# Nanobody substitutions at a helical face of a DUF4810 protein

The surface covered by the nanobody was largely helical, with acidic side chains set among exposed hydrophobic ones. It belonged to the target, a DUF4810 domain-containing protein from Gammaproteobacteria. Every structure described here was computed, and every effect on binding was a judgement drawn from a model's assessment of the interface, with nothing measured.

Target sequence: MKRITLIALAISTLSGCVNVSESGYYWGDYSHSYYSYLQEPSKENISEHYEVLMSIVETSDIEKLKVPAGIYAELGYMHSKKGEYDAAIAFYNKEIELYPESTVLIGTLIKQLKEQTPTNQVTETNEQQS

Starting nanobody (VHH): QVQLQESGGGLVQPGGSLRLSCAASGFTASQYNMRWYRQAPGEEREFVAFIYPGGGITNYADSVKGRFTISRDNGKNTLYLQMNSLKPEDTAVYFCVALGRDAEHSWGQGTQVTVSS

A model of the two together, with the target as the first chain:
């Protein structure tokens, strides 16, 4: 944490081009893309928000900053909505690793994805029709 | 499994140009965020450039901005780095790096670029 506070200014000397929040996190265009995604989840807005989330991960890694809480979880969620369960679990695990206080909530989401079976899939399909 | 193979490195004079290629295999192609990193002897790896799958978002380290161009051909699953106006301080091993759906970075073996008169 102390290094991150120092890093909010000192290590970001390597980046010069990134805006870092007062808390030492890089958020990029998150506020705009998230708001657009929530208001109108079109293909374009979903794709843009996903790219912004990945940009936060990539830029944070490049700048040696901690990825903000929830970013990996949102990525996991977006993959789970596409049925990409291995990817979803991978991103959820990153969230827990970085923010252990999220273990109960995110761990529940992981369990739900791992319990996919033919019986569960049939039940979910029927509920979808309802 | 994603595998990355860089090529195109070599010896070049100051002011010269090189084009690096990075062939990716083991596909979920086109879905990868791609980067170039470099490492000079005795130094830590440093960021050079990145590009997103759509190709509309790129970013460069200040030290290479205006001289280097990252691009990709998603049909060939290949990333490129066009390096112009090369300087001795660009001498390094250049690595291709991918981050995709597995939430992990995959690194190539690197290709040597040497800028010397």
């Amino acid at each position: 944490m102390k290094r991150i506070t120092l890093i909010a200014l000192a290590i970001s000397t390597l980046s010069g081009c990134v805006n870092v929040s007062e808390s030492g996190y890089y958020w990029g265009d998150y506020s705009h893309s998230y708001y657009s995604y929530l208001q109108e989840p079109s293909k374009e807005n979903i794709s843009e928000h996903y790219e912004v989330l990945m940009s936060i991960v990539e830029t944070s890694d490049i700048e040696k900053l901690k990825v903000p809480a929830g970013i990996y979880a949102e990525l996991g969620y977006m993959h789970s909505k596409k049925g990409e369960y291995d990817a979803a679990i991978a991103f959820y695990n990153k969230e827990i690793e970085l923010y252990p206080e999220s273990t109960v909530l995110i761990g529940t989401l992981i369990k739900q994805l791992k319990e996919q079976t033919p019986t569960n899939q049939v039940t979910e399909t029927n509920e979808q029709q309802s | 499994q994603v595998q990355l193979q860089e090529s195109g490195g070599g010896l070049v004079q100051p002011g010269g140009s090189l084009r690096l290629s990075c062939a990716a295999s083991g596909f979920t192609a086109s879905q990868y965020n791609m980067r170039w990193y470099r490492q000079a002897p005795g130094e830590e790896r440093e960021f050079v450039a990145f590009i997103y799958p759509g190709g509309g978002i790129t970013n460069y380290a200040d030290s290479v901005k205006g001289r280097f161009t990252i691009s990709r051909d998603n049909g060939k699953n290949t990333l490129y780095l066009q390096m112009n106006s090369l300087k001795p301080e660009d001498t390094a091993v250049y690595f291709c790096v991918a981050l995709g759906r597995d939430a992990e970075h995959s690194w190539g073996q690197g290709t040597q670029v040497t800028v010397s008169s």

Residues were numbered sequentially along each chain, without an antibody numbering scheme. In the starting design, which served as the first baseline, binder Arg35 formed salt bridges with target Glu58 and Asp61, while binder Phe47 and Phe50 rested against target Ile62. CDR2 also reached target Glu51 and Ser55, and CDR3 extended toward target Phe91 and Lys94.

## N33V/L99R

This design replaced binder Asn33 in CDR1, which touched target Glu58, and binder Leu99 in CDR3, which lay against target Met54 and Glu58. It came out behind the baseline in the prediction. Arginine might have been expected to suit such acidic surroundings, but no reliable pose emerged to explain the result.

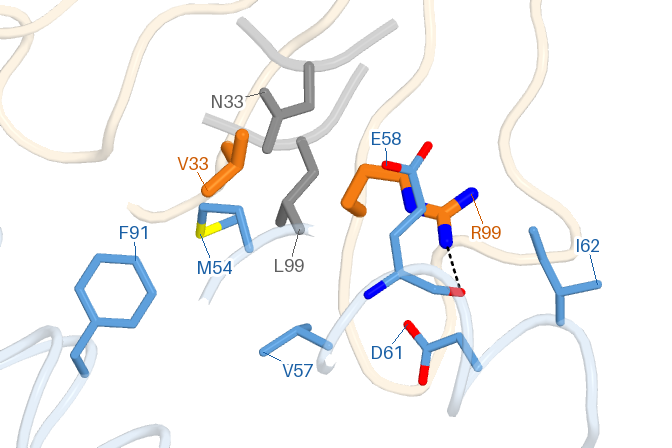
L99R and N33V near target Met54, Glu58 and Asp61, with old side chains in gray, new ones in orange and target residues in blue. Dashes in these pictures mark polar contacts in a single prediction; the text follows the consensus of the predictions, so the two can differ.

## Y52L/R101L/A103G/H105E

Binder Tyr52 in CDR2 had touched target Glu51 and hydrogen-bonded to Ser55. In CDR3, Arg101 had met target Glu84, Ala103 target Ala90, Phe91 and Lys94, and His105 target Asp61. Replacing all four gave a design that underperformed in silico. Its placement was uncertain, and no single substitution could be blamed.

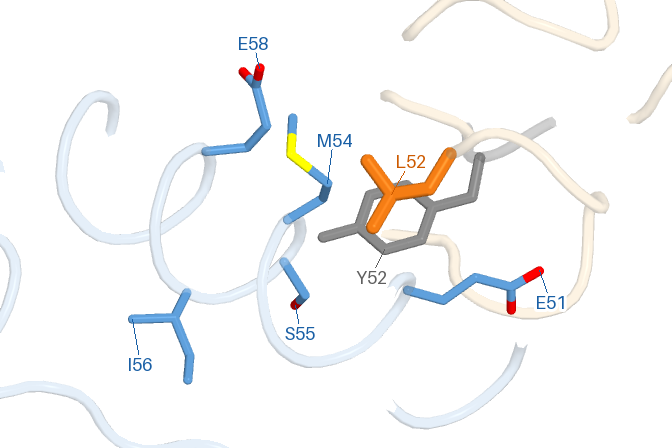
Y52L beside target Glu51, Met54 and Ser55.

## Y52K/L99P/R101K

Lysines replaced binder Tyr52, beside target Glu51 and Ser55, and binder Arg101, beside target Glu84. Proline replaced binder Leu99 over target Met54 and Glu58. The combination was expected to reduce affinity. Proline may have constrained CDR3, although there was no dependable complex in which to check this.

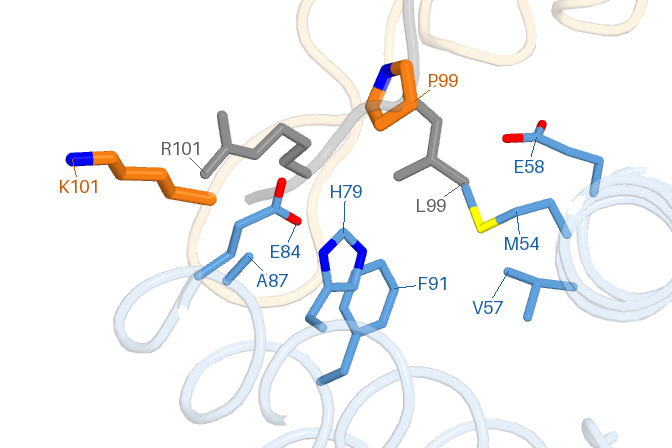
R101K and L99P laid onto the baseline pose, near target Met54, Glu58 and Glu84.

## N33I/F50L/Y52M/R101L

Aliphatic side chains replaced binder Asn33, Phe50, Tyr52 and Arg101, whose respective target partners had included Glu58, Ile62, Ser55 and Glu84. In the prediction, this design fell behind. It had no settled binding mode; conceivably, the new side chains did not make up for the lost rings and polar groups.

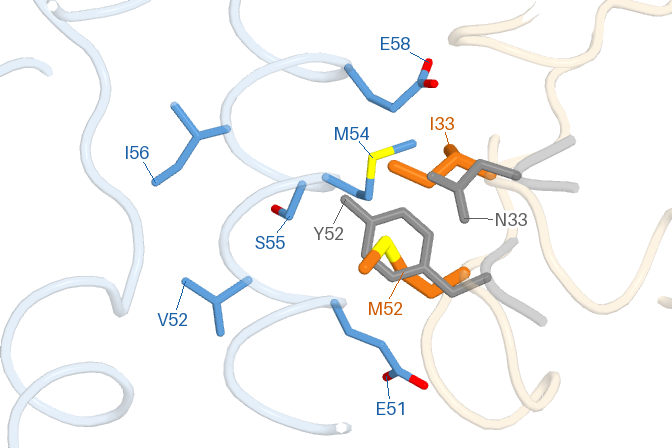
Y52M and N33I superimposed on the baseline pose, with target Glu51, Ser55 and Glu58.

## F50Y/L99F/G100A

Three binder residues were enlarged: Phe50 against target Ile62, Leu99 against target Met54 and Glu58, and Gly100, which only grazed target Phe91. The design underperformed in silico and could not be positioned reliably. Crowding was one possible cause.

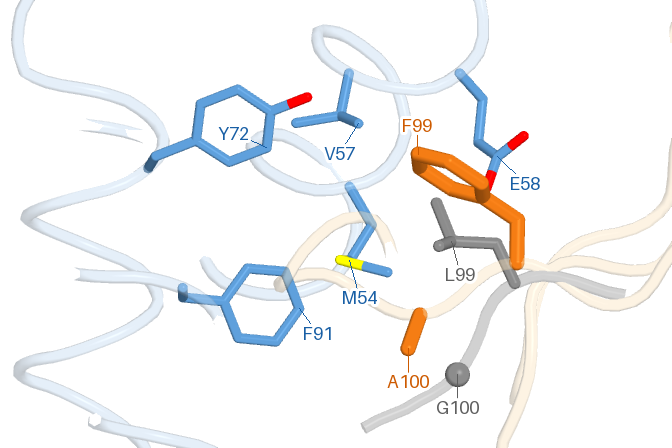
L99F and G100A laid onto the baseline pose, near target Met54, Glu58 and Phe91.

## N33V/P53Y

Valine replaced binder Asn33, next to target Glu58, and tyrosine replaced Pro53, a CDR2 residue without a consistent target partner. Reduced affinity was predicted for the pair. With the pose unresolved, contacts offered no explanation, and the starting design remained the baseline.

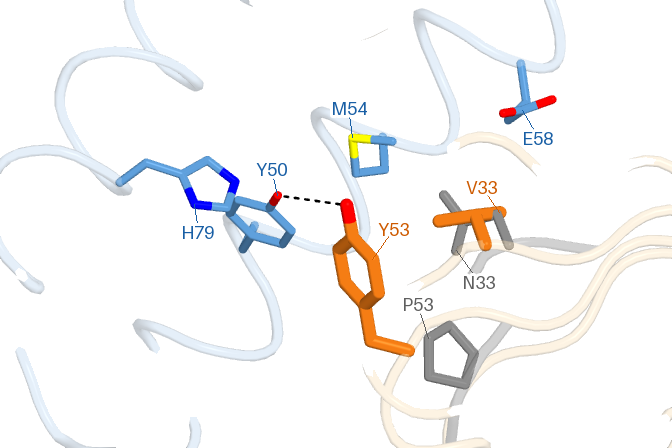
N33V and P53Y with target Tyr50, Met54 and Glu58.

## Y52P/G54V/L99V/R101D

In CDR2, Tyr52 had contacted target Glu51 and Ser55, and Gly54 had brushed target Glu51. In CDR3, Leu99 had met target Met54 and Glu58, and Arg101 target Glu84. The design replacing all four came out behind in the prediction, without a trustworthy pose. Introducing proline and removing glycine may together have distorted CDR2.

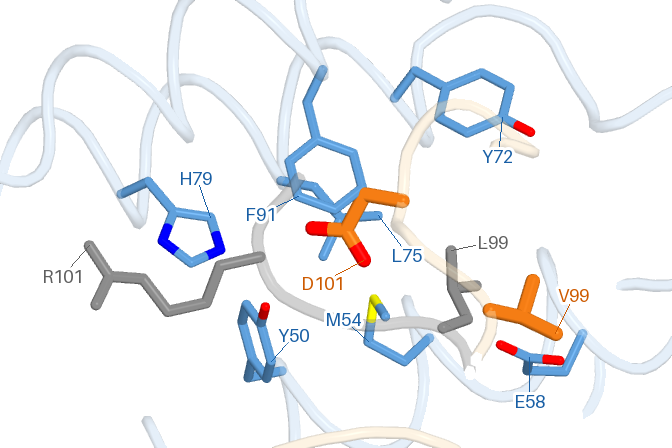
R101D and L99V superimposed on the baseline pose, near target Met54, Glu58 and His79.

## Y52L/P53Y/G54S

Three consecutive CDR2 residues changed. Binder Tyr52 had engaged target Glu51 and Ser55, whereas binder Pro53 had no stable partner and Gly54 only skimmed target Glu51. The design outperformed the baseline in silico by a wide margin and took its place.

Binder Leu52 now lay against target Glu51 and Met54, binder Tyr53 covered target Tyr50, Glu51 and Met54, and binder Ser54 hydrogen-bonded to target Glu51. Elsewhere, binder Asn33 gained a hydrogen bond to target Glu58, and binder Leu99 lost contact with target Met54. The benefit plausibly came from covering a hydrophobic patch while offering the adjacent carboxylate a hydroxyl. Y52L and P53Y had each appeared in a losing design, so credit belonged to the combination.

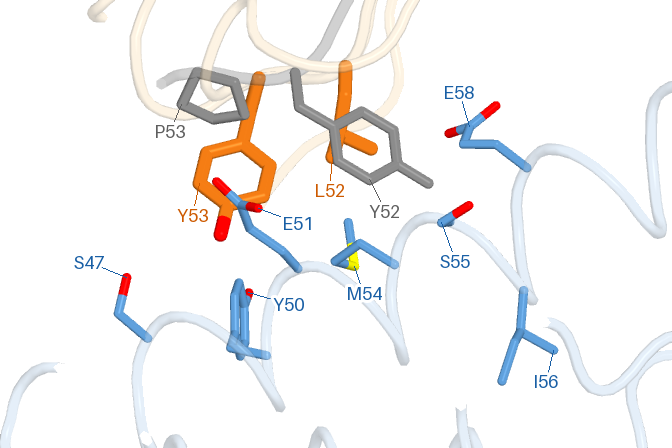
Y52L and P53Y beside target Tyr50, Glu51 and Met54.

## N33V/L99R/R101L/E104T

In the new baseline, binder Asn33 and Leu99 both contacted target Glu58, while binder Arg101 and Glu104 formed salt bridges with target Glu84 and Lys94, respectively. Substituting all four was expected to enhance affinity, and the set was carried forward.

The pose shifted. Binder Arg99 formed a salt bridge with target Glu58, which binder Val33 also touched. Binder Leu101 lightly brushed target Tyr50, His79 and Phe91, and binder Thr104 had no lasting partner. CDR2 gained contacts with target Ser55 and Thr59 and a backbone hydrogen bond to Glu51, while a few others lapsed, including binder Ala103 with target Ala90. A central charge pair may have been worth more than two peripheral ones. Since N33V/L99R had lost in the starting design, its effect apparently depended on the remodelled CDR2 or the accompanying substitutions.

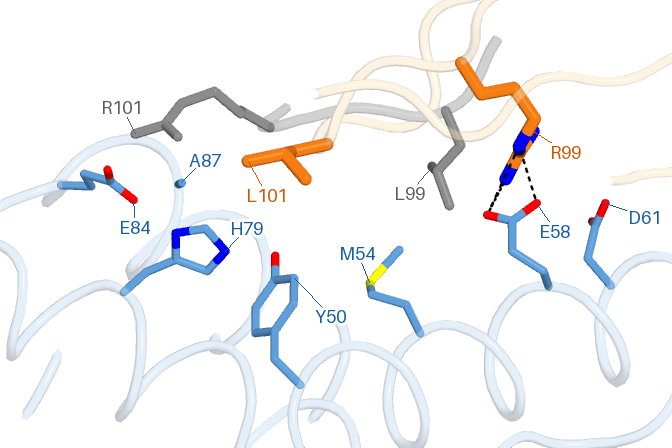
R101L and L99R with target Glu58, Asp61, His79 and Glu84.

## F50Y/L52P

Binder Phe50 had rested on target Glu58, Thr59 and Ile62, and binder Leu52 on target Glu51, Met54 and Ser55. With tyrosine and proline in their places, the design came out far behind in the prediction. No convincing pose remained, perhaps because the added hydroxyl fitted poorly or proline disturbed the CDR2 backbone.

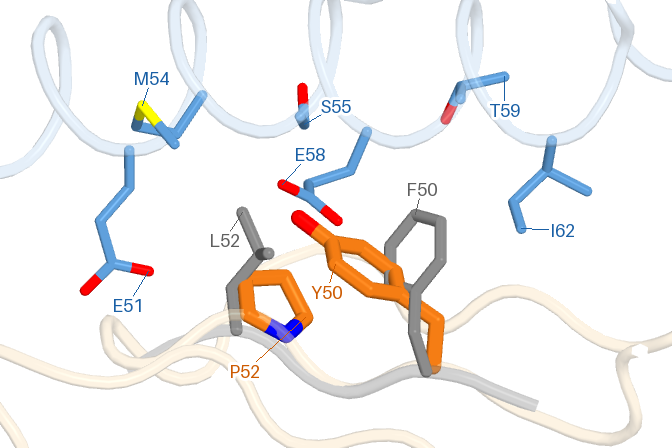
F50Y and L52P laid onto the baseline pose, with target Met54, Ser55, Thr59 and Ile62.

## A103G/H105E

Glycine and glutamate replaced Ala103 and His105 in CDR3, neither of which still touched the target consistently. The pair outperformed the baseline in silico and was retained, although it had earlier been part of a losing design. The new residues also lacked stable partners, so contacts did not account for the gain.

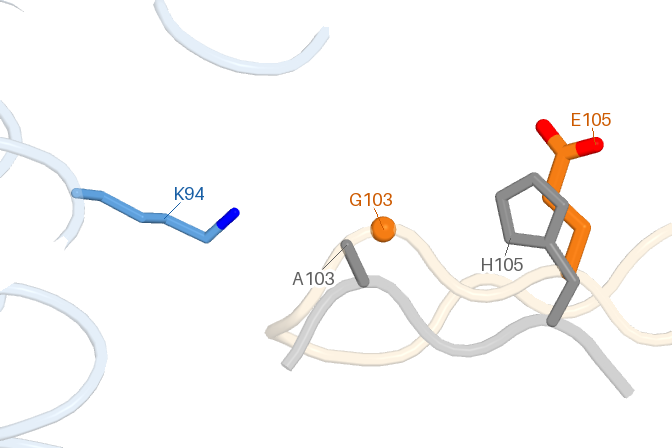
A103G and H105E with target Lys94.

## A29F/G56K

Ala29 in CDR1 and Gly56 in CDR2, both without persistent target contacts, became phenylalanine and lysine. This design came out ahead in the prediction and became the baseline. Neither new side chain engaged the target steadily, leaving the improvement unexplained.

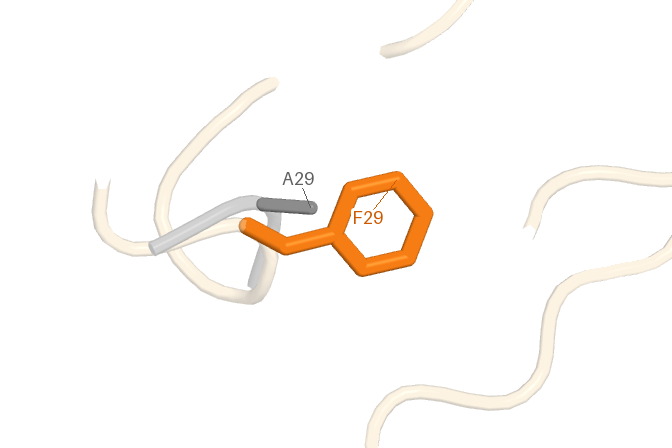
A29F, with no target residue close enough to be drawn.

## R35Y/R99G

Binder Arg35 and Arg99 each formed salt bridges with target Glu58 and Asp61 in this baseline, and Arg35 also touched target Ile62. Exchanging them for tyrosine and glycine was expected to reduce affinity sharply. The nanobody no longer had a reliable placement, probably because the acidic pair had lost both its positive partners.

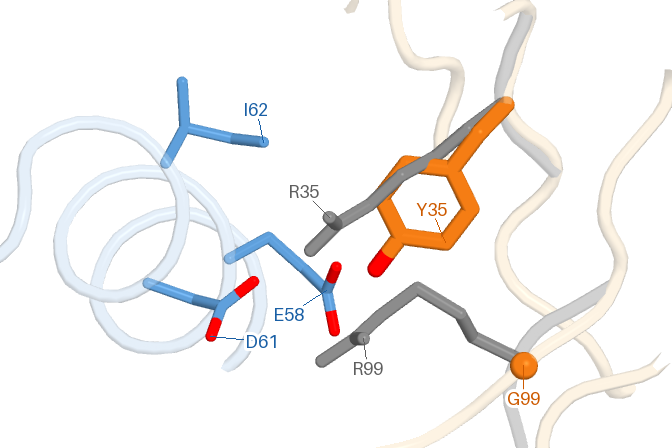
R35Y and R99G superimposed on the baseline pose, with target Glu58, Asp61 and Ile62.

## L52F/Y53H/N59D/R99H

Binder Leu52 and Tyr53 had together covered target Tyr50, Glu51, Met54 and Ser55. Binder Asn59 had hydrogen-bonded to target Thr59, and binder Arg99 had paired with target Glu58 and Asp61. The design altering all four underperformed heavily in silico, and its pose was uncertain. Adding aspartate and trading arginine for a mostly neutral histidine may have worsened the charge match, while the changed CDR2 shapes may have fitted less well.

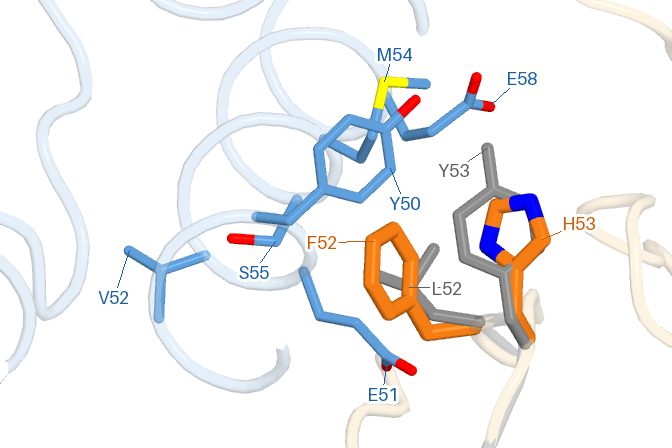
L52F and Y53H laid onto the baseline pose, near target Tyr50, Glu51 and Met54.

## R35H/L52W/I57R/L101M

Binder Arg35 had bridged to target Glu58 and Asp61, and binder Leu101 had come to rest on target Phe91. Binder Leu52 and Ile57 had shared target Glu51 and Ser55, also reaching target Met54 and Val52, respectively. The prediction put the design replacing these four far behind the baseline. No dependable pose was found, but lost salt bridges and excess bulk in CDR2 were plausible causes.

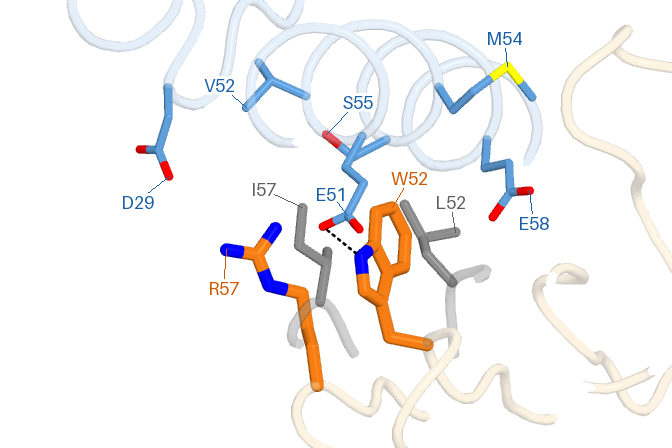
L52W and I57R near target Glu51, Val52, Met54 and Ser55.

## The resulting design and the target's preferences

The best design was the baseline established by A29F/G56K, which also carried Y52L/P53Y/G54S, N33V/L99R/R101L/E104T and A103G/H105E. It came out far ahead of the starting nanobody in the prediction, with a confidently modelled interface.

Final nanobody: QVQLQESGGGLVQPGGSLRLSCAASGFTFSQYVMRWYRQAPGEEREFVAFILYSGKITNYADSVKGRFTISRDNGKNTLYLQMNSLKPEDTAVYFCVARGLDGTESWGQGTQVTVSS

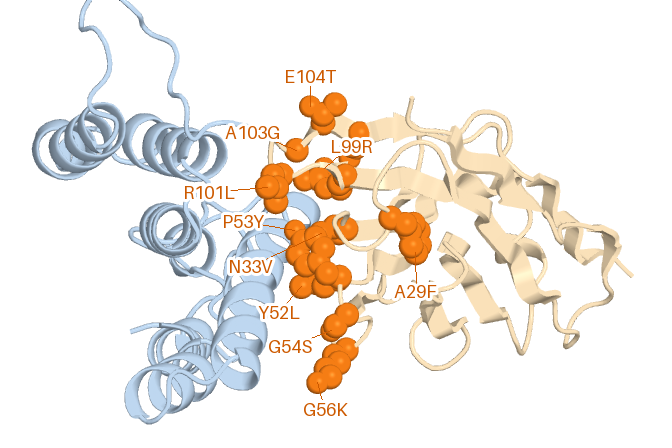
The whole final complex, with the target in pale blue, the binder in pale orange and side chains that differ from the start as orange spheres.

The predictions favored arginines at binder positions 35 and 99, facing target Glu58 and Asp61, with a compact valine alongside at 33. They favored keeping binder Phe47 and Phe50 over target Ile62. Around target Tyr50, Glu51 and Met54, the preferred CDR2 combined leucine at 52, tyrosine at 53 and a small hydrogen-bonding serine at 54. Hydrophobic binder Ile57 and Leu101, on target Val52 and Phe91, and a hydrogen bond from binder Asn59 to target Thr59 completed the interface.

The predictions disfavored designs that removed either of those arginines, placed tyrosine at binder position 50, or exchanged Leu52 for proline or a large aromatic residue. All these preferences came from grouped substitutions, and several substitutions appeared in both losing and winning designs, so they applied most securely in combination.